The target is a DUF5615 domain-containing protein from a Chloroflexota bacterium.

Target sequence: MNIFVDENVPLQIVALLRAEGYQVEYVMRQVEDRIILENAYKQRALLITSDKDFERLVLDERKPTAGILLLRVSRTIPIRDRAKILVDVLKHRKNELQGAFTTLTEAIIDIRRPLP

Starting nanobody (VHH), numbered sequentially along the chain: QVQLQESGGGLVQAGGSLRLSCAVSGSTSGIGLMDWYRQAPGKQRELVASLLDDGFTGYADSVKGRFTITRDNAKNTVYLQMNSLKPEDTAVYYCHAEDLLRFRRGISPQYWGQGTQVTVSS

Folding the sequences together gives this model.
Amino acid sequence: MNIFVDENVPLQIVALLRAEGYQVEYVMRQVEDRIILENAYKQRALLITSDKDFERLVLDERKPTAGILLLRVSRTIPIRDRAKILVDVLKHRKNELQGAFTTLTEAIIDIRRPLP
Amino acid sequence: QVQLQESGGGLVQAGGSLRLSCAVSGSTSGIGLMDWYRQAPGKQRELVASLLDDGFTGYADSVKGRFTITRDNAKNTVYLQMNSLKPEDTAVYYCHAEDLLRFRRGISPQYWGQGTQVTVSS
Repeated sequence: MNIFVDENVPLQIVALLRAEGYQVEYVMRQVEDRIILENAYKQRALLITSDKDFERLVLDERKPTAGILLLRVSRTIPIRDRAKILVDVLKHRKNELQGAFTTLTEAIIDIRRPLP
Repeated sequence: QVQLQESGGGLVQAGGSLRLSCAVSGSTSGIGLMDWYRQAPGKQRELVASLLDDGFTGYADSVKGRFTITRDNAKNTVYLQMNSLKPEDTAVYYCHAEDLLRFRRGISPQYWGQGTQVTVSS
């Protein structure tokens, strides 16, 4: 699974994802969200982000995506535990993430798809 | 540009130790992350150890407690201390760096060394 991670995701999480064997590309936010989304789709990469603006691009404007995971796990949770929550979802729910807009907190996973 | 040069690989008996070095040169001010990866024959390249500027480290489960990544800022050199080596650690080891200040099309540049062979005999 290829993963794009934007600048809002802590670099420590990127390092821990890579230690779990994921191919992760760190994407700097100085490029427009539309271009980031397009590049992730070209690579068939899941985009992990804290930026809610991707919701509009995928759900309203129906831009193509291999999936977006909005990371909303509380910063009061230690970084290694936040990474463990994320890795658990990547391992056990990966088919549900494909092409979806997913919001992940420490308590819930909310998976949404654009209507046909 | 950033250049990475690995050294310290070789043949070692199981249970032995090696220290790999990665000399970093060029335009290094933007480097925020230094790693070691390895690739065994017929396998995909895998992360072994990661070191961030803030001192945070990450290790693959297969090497935890045996390998240690460190940095000497004065020498611009990153090290991988490998203890209690096993035949399964046999691989080409690659130094890797990521530039967090310079980006191409919104993606942080990544740099790779040429690799150094580590062979652990039983």

All structures and binding effects described here are predicted by computation, and none is a laboratory measurement.

The first variant carries E98Y in the binder's CDR3 and is far less likely to bind than the starting design, by the model. E98 forms a salt bridge with target R18, whereas with tyrosine the binder has no reliable placement on the target. Tyrosine is neutral and bulkier than glutamate, so losing the charge that pairs with the arginine is a likely cause. The starting design remains the running best.

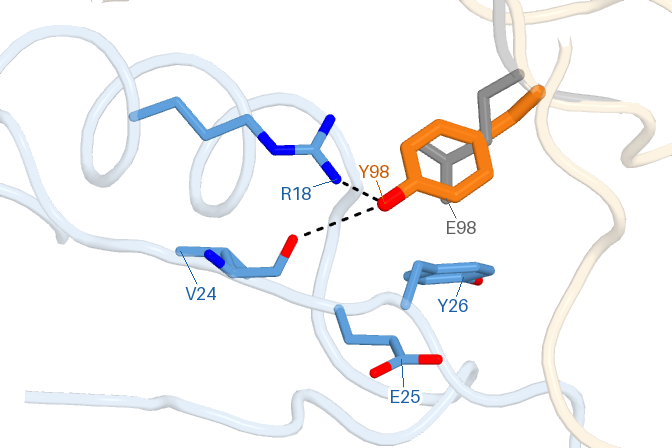
E98Y, with the old side chain in gray, the new one in orange, and target R18, V24, E25 and Y26 in blue. The close-ups each come from a single predicted structure, whose polar contacts are dashed; some don't hold up in repeat predictions, and the text doesn't count them.

S108M, further along CDR3, is predicted to be tolerated, with no clear gain or loss. The serine only grazes target Y26 and M28, while the longer methionine rests against Y26. Methionine generally suits an aromatic neighbor, but this added contact brings no evident benefit, and the substitution is not kept.

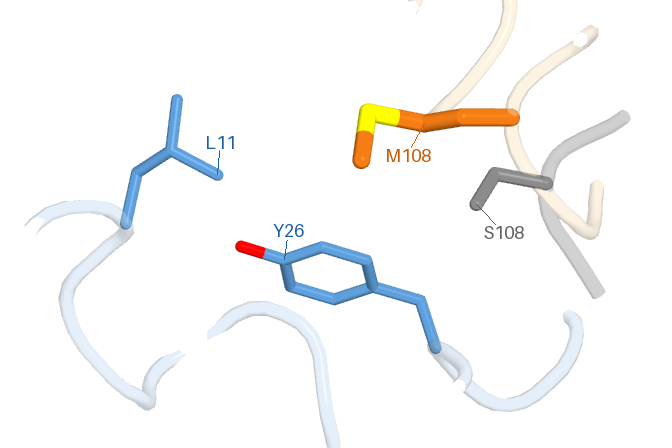
S108M, shown with target L11 and Y26.

Leucine at the same position, S108L, comes out about level with the running best in the prediction. It too replaces serine's glancing contacts with packing against target Y26, and binder F103 picks up a contact with target V27. More hydrophobic contact here does not appear to be enough to improve the design, so S108 stays.

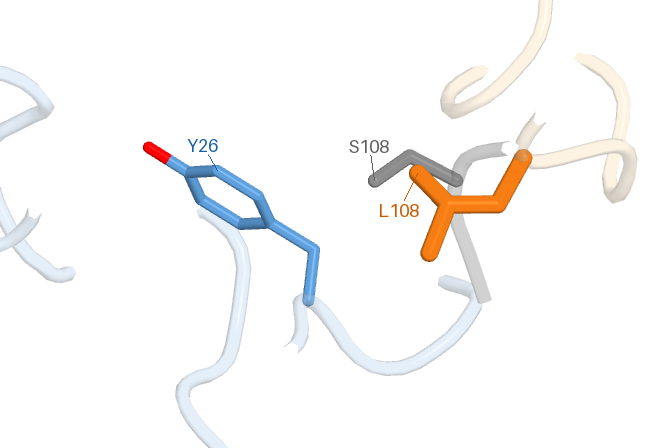
S108L beside target Y26.

In CDR2, F56I is predicted to impair binding severely. The phenylalanine lies against target Q12, L16, I79 and R80, bridging helical segments that are far apart in sequence. With isoleucine, the model finds no dependable arrangement of the complex. Isoleucine is still hydrophobic, but it is shorter and branched near the backbone, which suggests that the site needs the reach and flat face of the ring. F56 is retained.

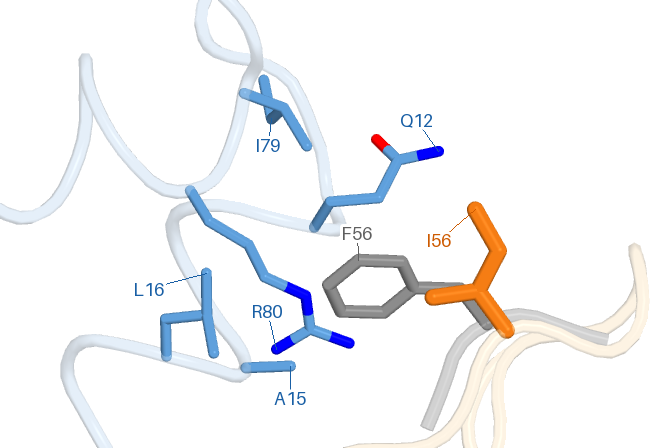
The F56I variant laid onto the earlier design's pose, with target Q12, A15, L16, I79 and R80.

L52Y, also in CDR2, comes out far behind in the prediction. Leucine sits against L11 and Q12 on a target helix, and the tyrosine variant has no well-defined bound position. A compact aliphatic side chain suits both another leucine and the nonpolar stem of a glutamine, while a longer, rigid ring may not fit between the two proteins. The substitution is dropped.

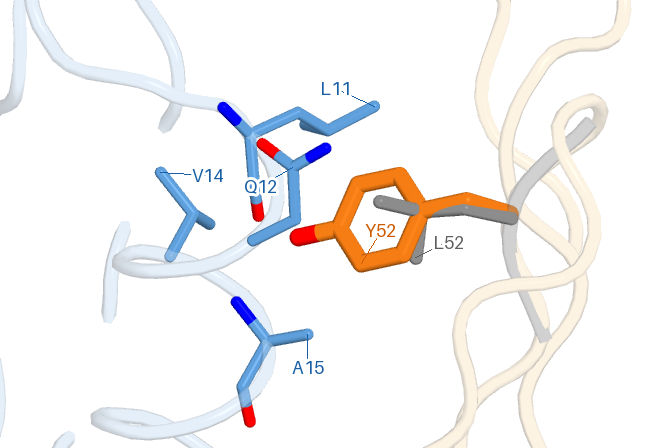
The L52Y variant superimposed on the earlier design's pose, with target L11, Q12, V14 and A15.

F56S is expected to reduce affinity sharply. In place of a complex in which the ring contacts target Q12, L16, I79 and R80, the prediction gives only an uncertain placement. Serine is small and polar, so it presumably leaves uncovered the nonpolar surface that phenylalanine buries. The starting design is still the running best.

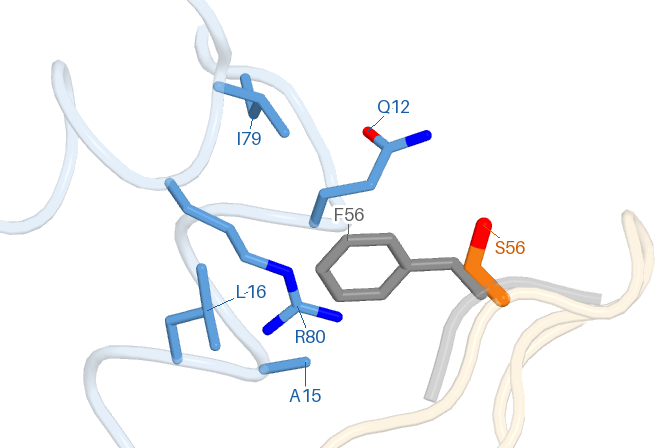
The F56S variant laid onto the earlier design's pose, with target Q12, A15, L16, I79 and R80.

G58A, in CDR2, is predicted to improve binding. Glycine makes only marginal contact with target L16, whereas alanine settles against both A15 and L16. The added methyl group probably fills a small gap over this nonpolar part of the helix, without burying any polar atom that would need a partner. Alanine may also steady the backbone, since it allows fewer conformations than glycine. G58A is carried forward, and this variant becomes the running best.

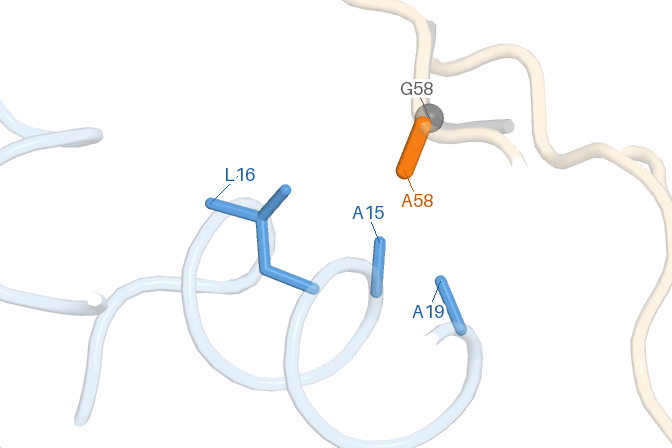
G58A, shown with target A15, L16 and A19.

Adding D54V in the same loop makes the design less likely to bind, by the model. The aspartate forms a hydrogen bond with target Q12, while valine holds no consistent contact with the target. A carboxylate can accept a hydrogen bond from a glutamine amide and a valine side chain cannot, so the variant appears to give up a polar interaction and gain no packing in return. D54 stays.

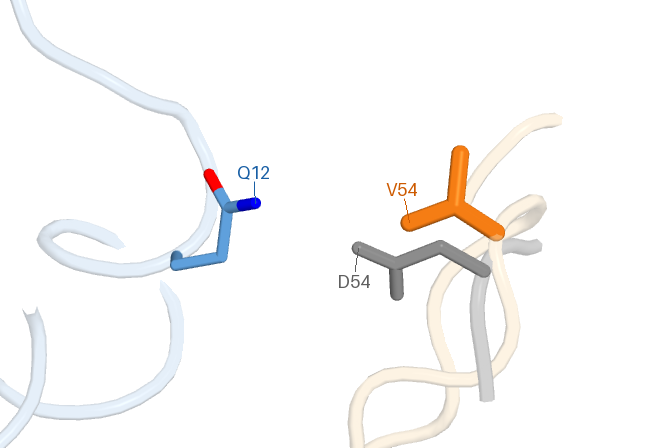
D54V beside target Q12.

L52W is predicted to be highly damaging. As with tyrosine, exchanging the leucine that contacts target L11 and Q12 leaves no trustworthy model of the complex. Two aromatic substitutions with the same outcome suggest that space against this part of the helix is limited, although neither shows how a smaller residue would fare. The running best keeps L52.

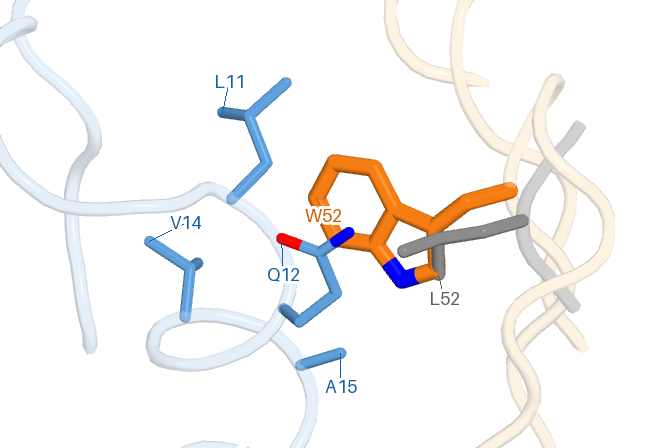
L52W, shown with target L11, Q12, V14 and A15.

In CDR3, L100P is expected to enhance affinity. In the running best, the leucine lies against target L11 and Y26; with proline, that packing gives way to a backbone hydrogen bond with R29 in a target loop. Proline has no backbone NH to donate, so its part in such a bond is to accept through its carbonyl. Its ring also restricts the backbone, and it may hold CDR3 in a shape that meets the target loop well enough to outweigh the lost packing. L100P joins G58A in the running best.

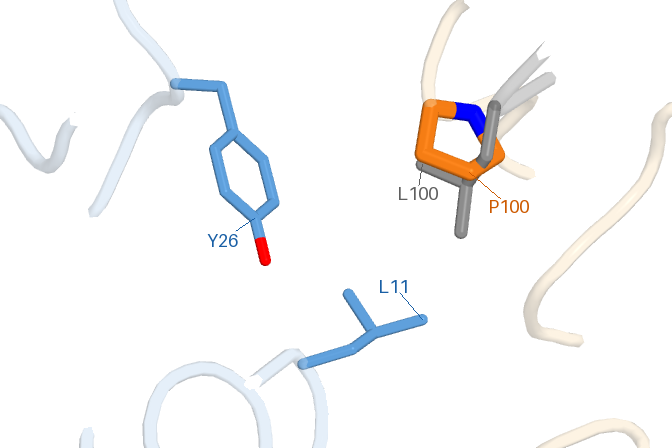
L100P, shown with target L11 and Y26.

R102H leaves predicted binding essentially unchanged. Neither arginine nor histidine at this CDR3 position keeps a stable contact with the target. Elsewhere, binder P100 gains packing against target L11, and binder F103 gains a backbone hydrogen bond to target R29. These adjustments bring no net advantage, and the substitution is not carried forward.

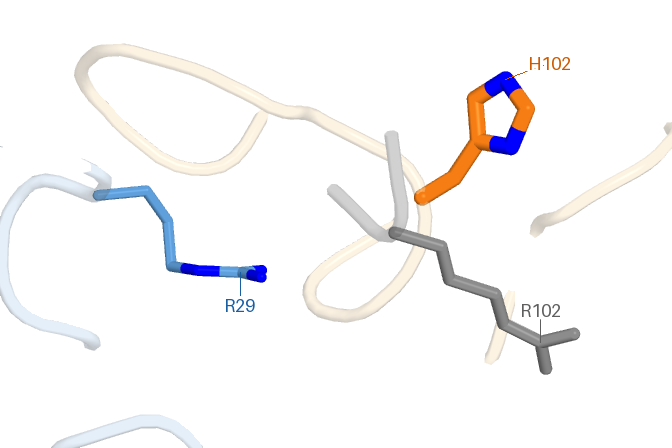
R102H, shown with target R29.

G32A, in CDR1, comes out neither ahead nor behind in the prediction. Glycine and alanine both just brush target L11, though binder P100 again gains contact with that leucine. Unlike the methyl group added at binder position 58, this one finds no real packing of its own, which may be why it makes so little difference. The running best keeps G32.

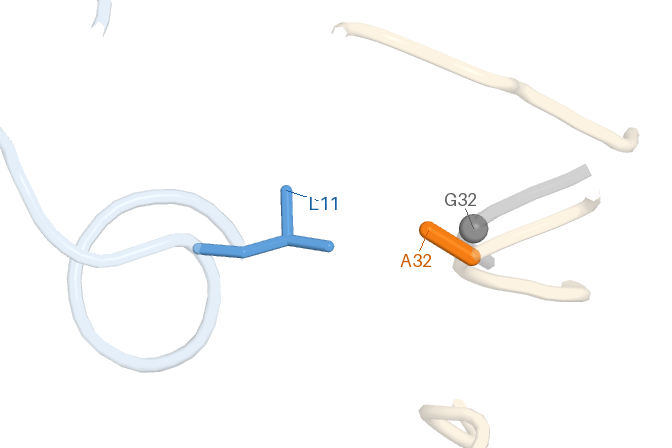
G32A beside target L11.

E98L is predicted to impair binding greatly. In the running best, the glutamate pairs with target R18 while also lying close to the negative charge of target E25. Leucine removes that possible repulsion along with the salt bridge, and it only skims target L11; new packing between binder P100 and target L11 does not compensate. Together with E98Y, this suggests that the pairing with R18 is worth much more than any cost of sitting near E25. E98 is retained.

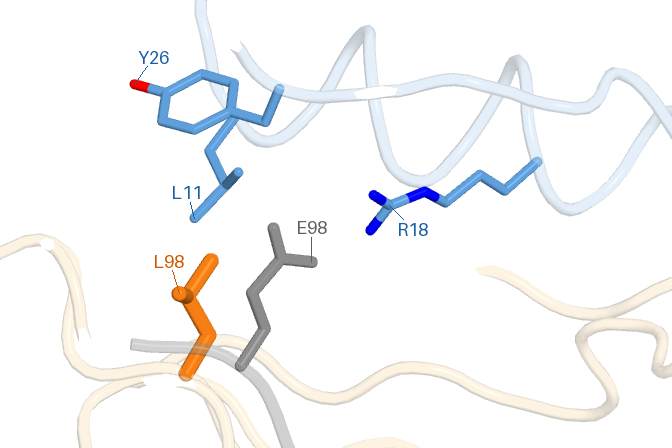
E98L, shown with target L11, R18 and Y26.

F103P, in CDR3, is predicted to be tolerated but brings no gain. Although F103 rests on target M28 in the starting design, it has no persistent target contact in the running best, and proline makes only a faint one with target Q30. There seems to be little left for the ring to contribute at the interface, which would explain why so large a chemical change is neutral. It is not adopted.

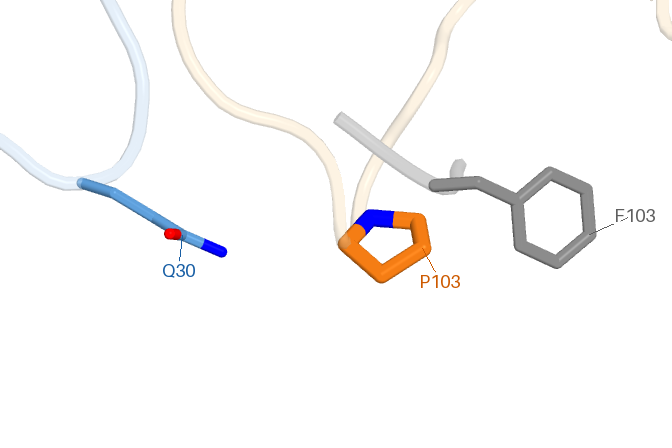
F103P and target Q30, with the old binder laid onto the new pose.

With T57I in CDR2, the design is about as likely to bind as the running best, by the model. Threonine and isoleucine both make a backbone hydrogen bond to target R80. Because that bond uses the binder's main chain, it can plausibly survive the loss of the hydroxyl, especially as both residues are beta-branched and favor similar backbone shapes. T57 remains.

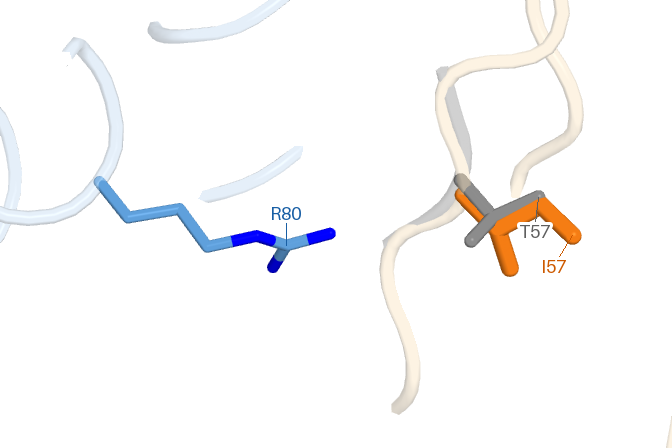
T57I beside target R80.

S108G is expected to have little effect on affinity. The serine's light contact with target Y26 disappears, and binder P100 gains packing against target L11. Removing the side chain altogether carries no apparent penalty, which implies that it contributes little to the interface. The running best is unchanged.

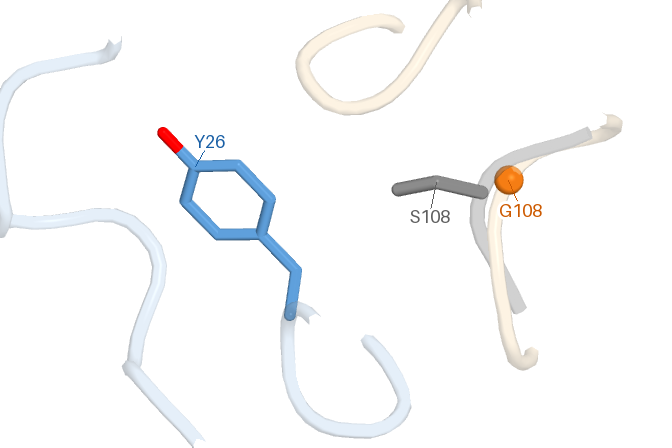
S108G, shown with target Y26.

F56V falls far behind the running best in the prediction. Valine still contacts target Q12, but it loses the packing that phenylalanine makes with target L16, I79 and R80. This supports the reading of F56I: a short, branched hydrophobic side chain seems unable to span the two helical segments. The substitution is rejected.

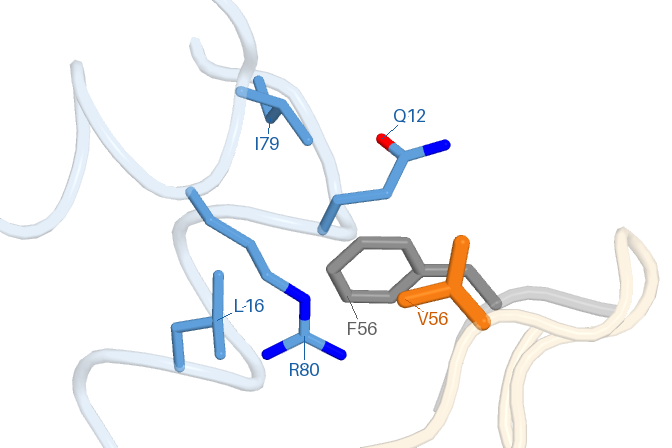
F56V, shown with target Q12, L16, I79 and R80.

S108A is predicted to be neutral. Alanine lacks even the serine's slight contact with target Y26, while binder L101 gains packing against target E7 and binder F103 gains a backbone hydrogen bond to target R29. Methionine, leucine, glycine and alanine all perform much like serine here, so the position appears permissive even when nearby CDR3 contacts shift. The serine is kept.

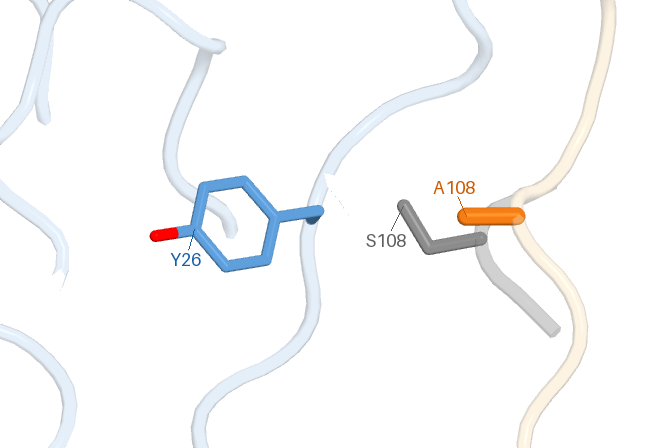
S108A, shown with target Y26.

F56H makes the design much less likely to bind, by the model. Like valine, histidine keeps the contact with target Q12 and loses those with target L16, I79 and R80. Its ring is flat and aromatic, but smaller and more polar than that of phenylalanine. Taken together, the substitutions at this position suggest that it needs size, flatness and a nonpolar surface in combination. F56 stays.

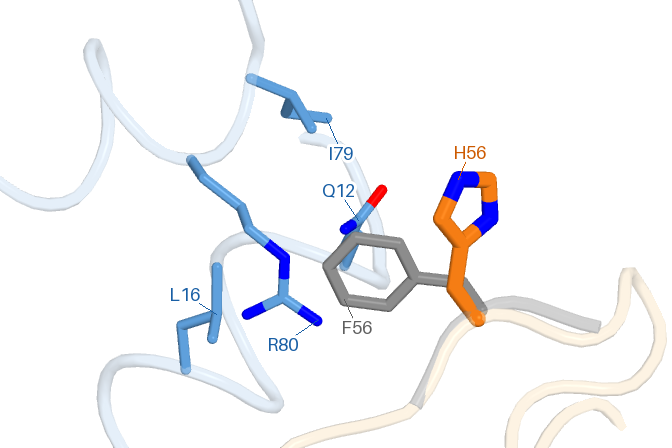
F56H, shown with target Q12, L16, I79 and R80.

The best design overall carries G58A and L100P, and it comes out far ahead of the starting design in the prediction.

Final sequence: QVQLQESGGGLVQAGGSLRLSCAVSGSTSGIGLMDWYRQAPGKQRELVASLLDDGFTAYADSVKGRFTITRDNAKNTVYLQMNSLKPEDTAVYYCHAEDPLRFRRGISPQYWGQGTQVTVSS

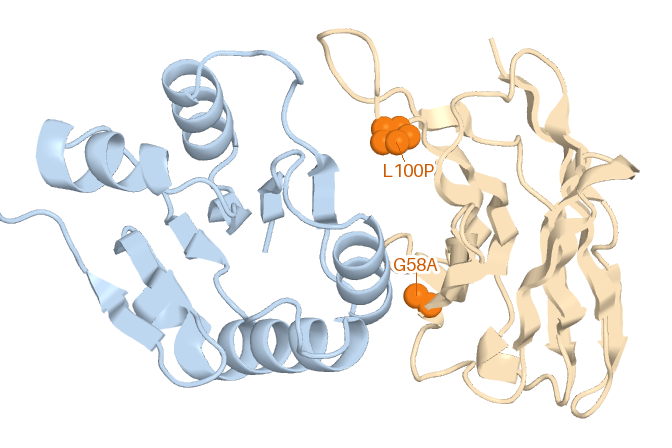
The whole final complex, with the target in pale blue, the binder in pale orange, and the side chains introduced by G58A and L100P as orange spheres.

Against this target, the predictions favor a binder that fits closely over the helical surface running from target L11 to A19. In the confidently modelled final complex, CDR2 supplies much of that fit. Binder position 56 favors phenylalanine, whose broad nonpolar ring reaches from target Q12 and L16 across to I79 and R80. Position 52 favors leucine over large aromatics, position 58 favors alanine over glycine against target A15 and L16, and position 54 favors aspartate over valine, probably as a hydrogen-bond partner for target Q12. Binder L33 also covers target L11, and framework L47 lies against target R18 and A19, though no variant tests either.

In CDR3, the predictions favor glutamate at position 98 to pair with target R18, and proline at position 100, with its backbone bond to target R29. The rest of the loop engages the target's strand and loop from E25 to Q30: binder R105 rests against target Q30, binder G106 shares a main-chain hydrogen bond with target R29, binder I107 contacts target M28, and binder Q110 hydrogen-bonds to target E25. The individual value of these contacts is untested, as is the effect of binder D61 lying near the like charge of target E20.

The changes to avoid, by the model, are smaller or more polar side chains at binder position 56, bulky aromatics at 52 and neutral replacements for E98, with a lesser penalty for losing the hydrogen bond at 54. Binder positions 32, 57, 102, 103 and 108 accept the substitutions tried but gain nothing from them, so an added contact alone is weak evidence of a better design.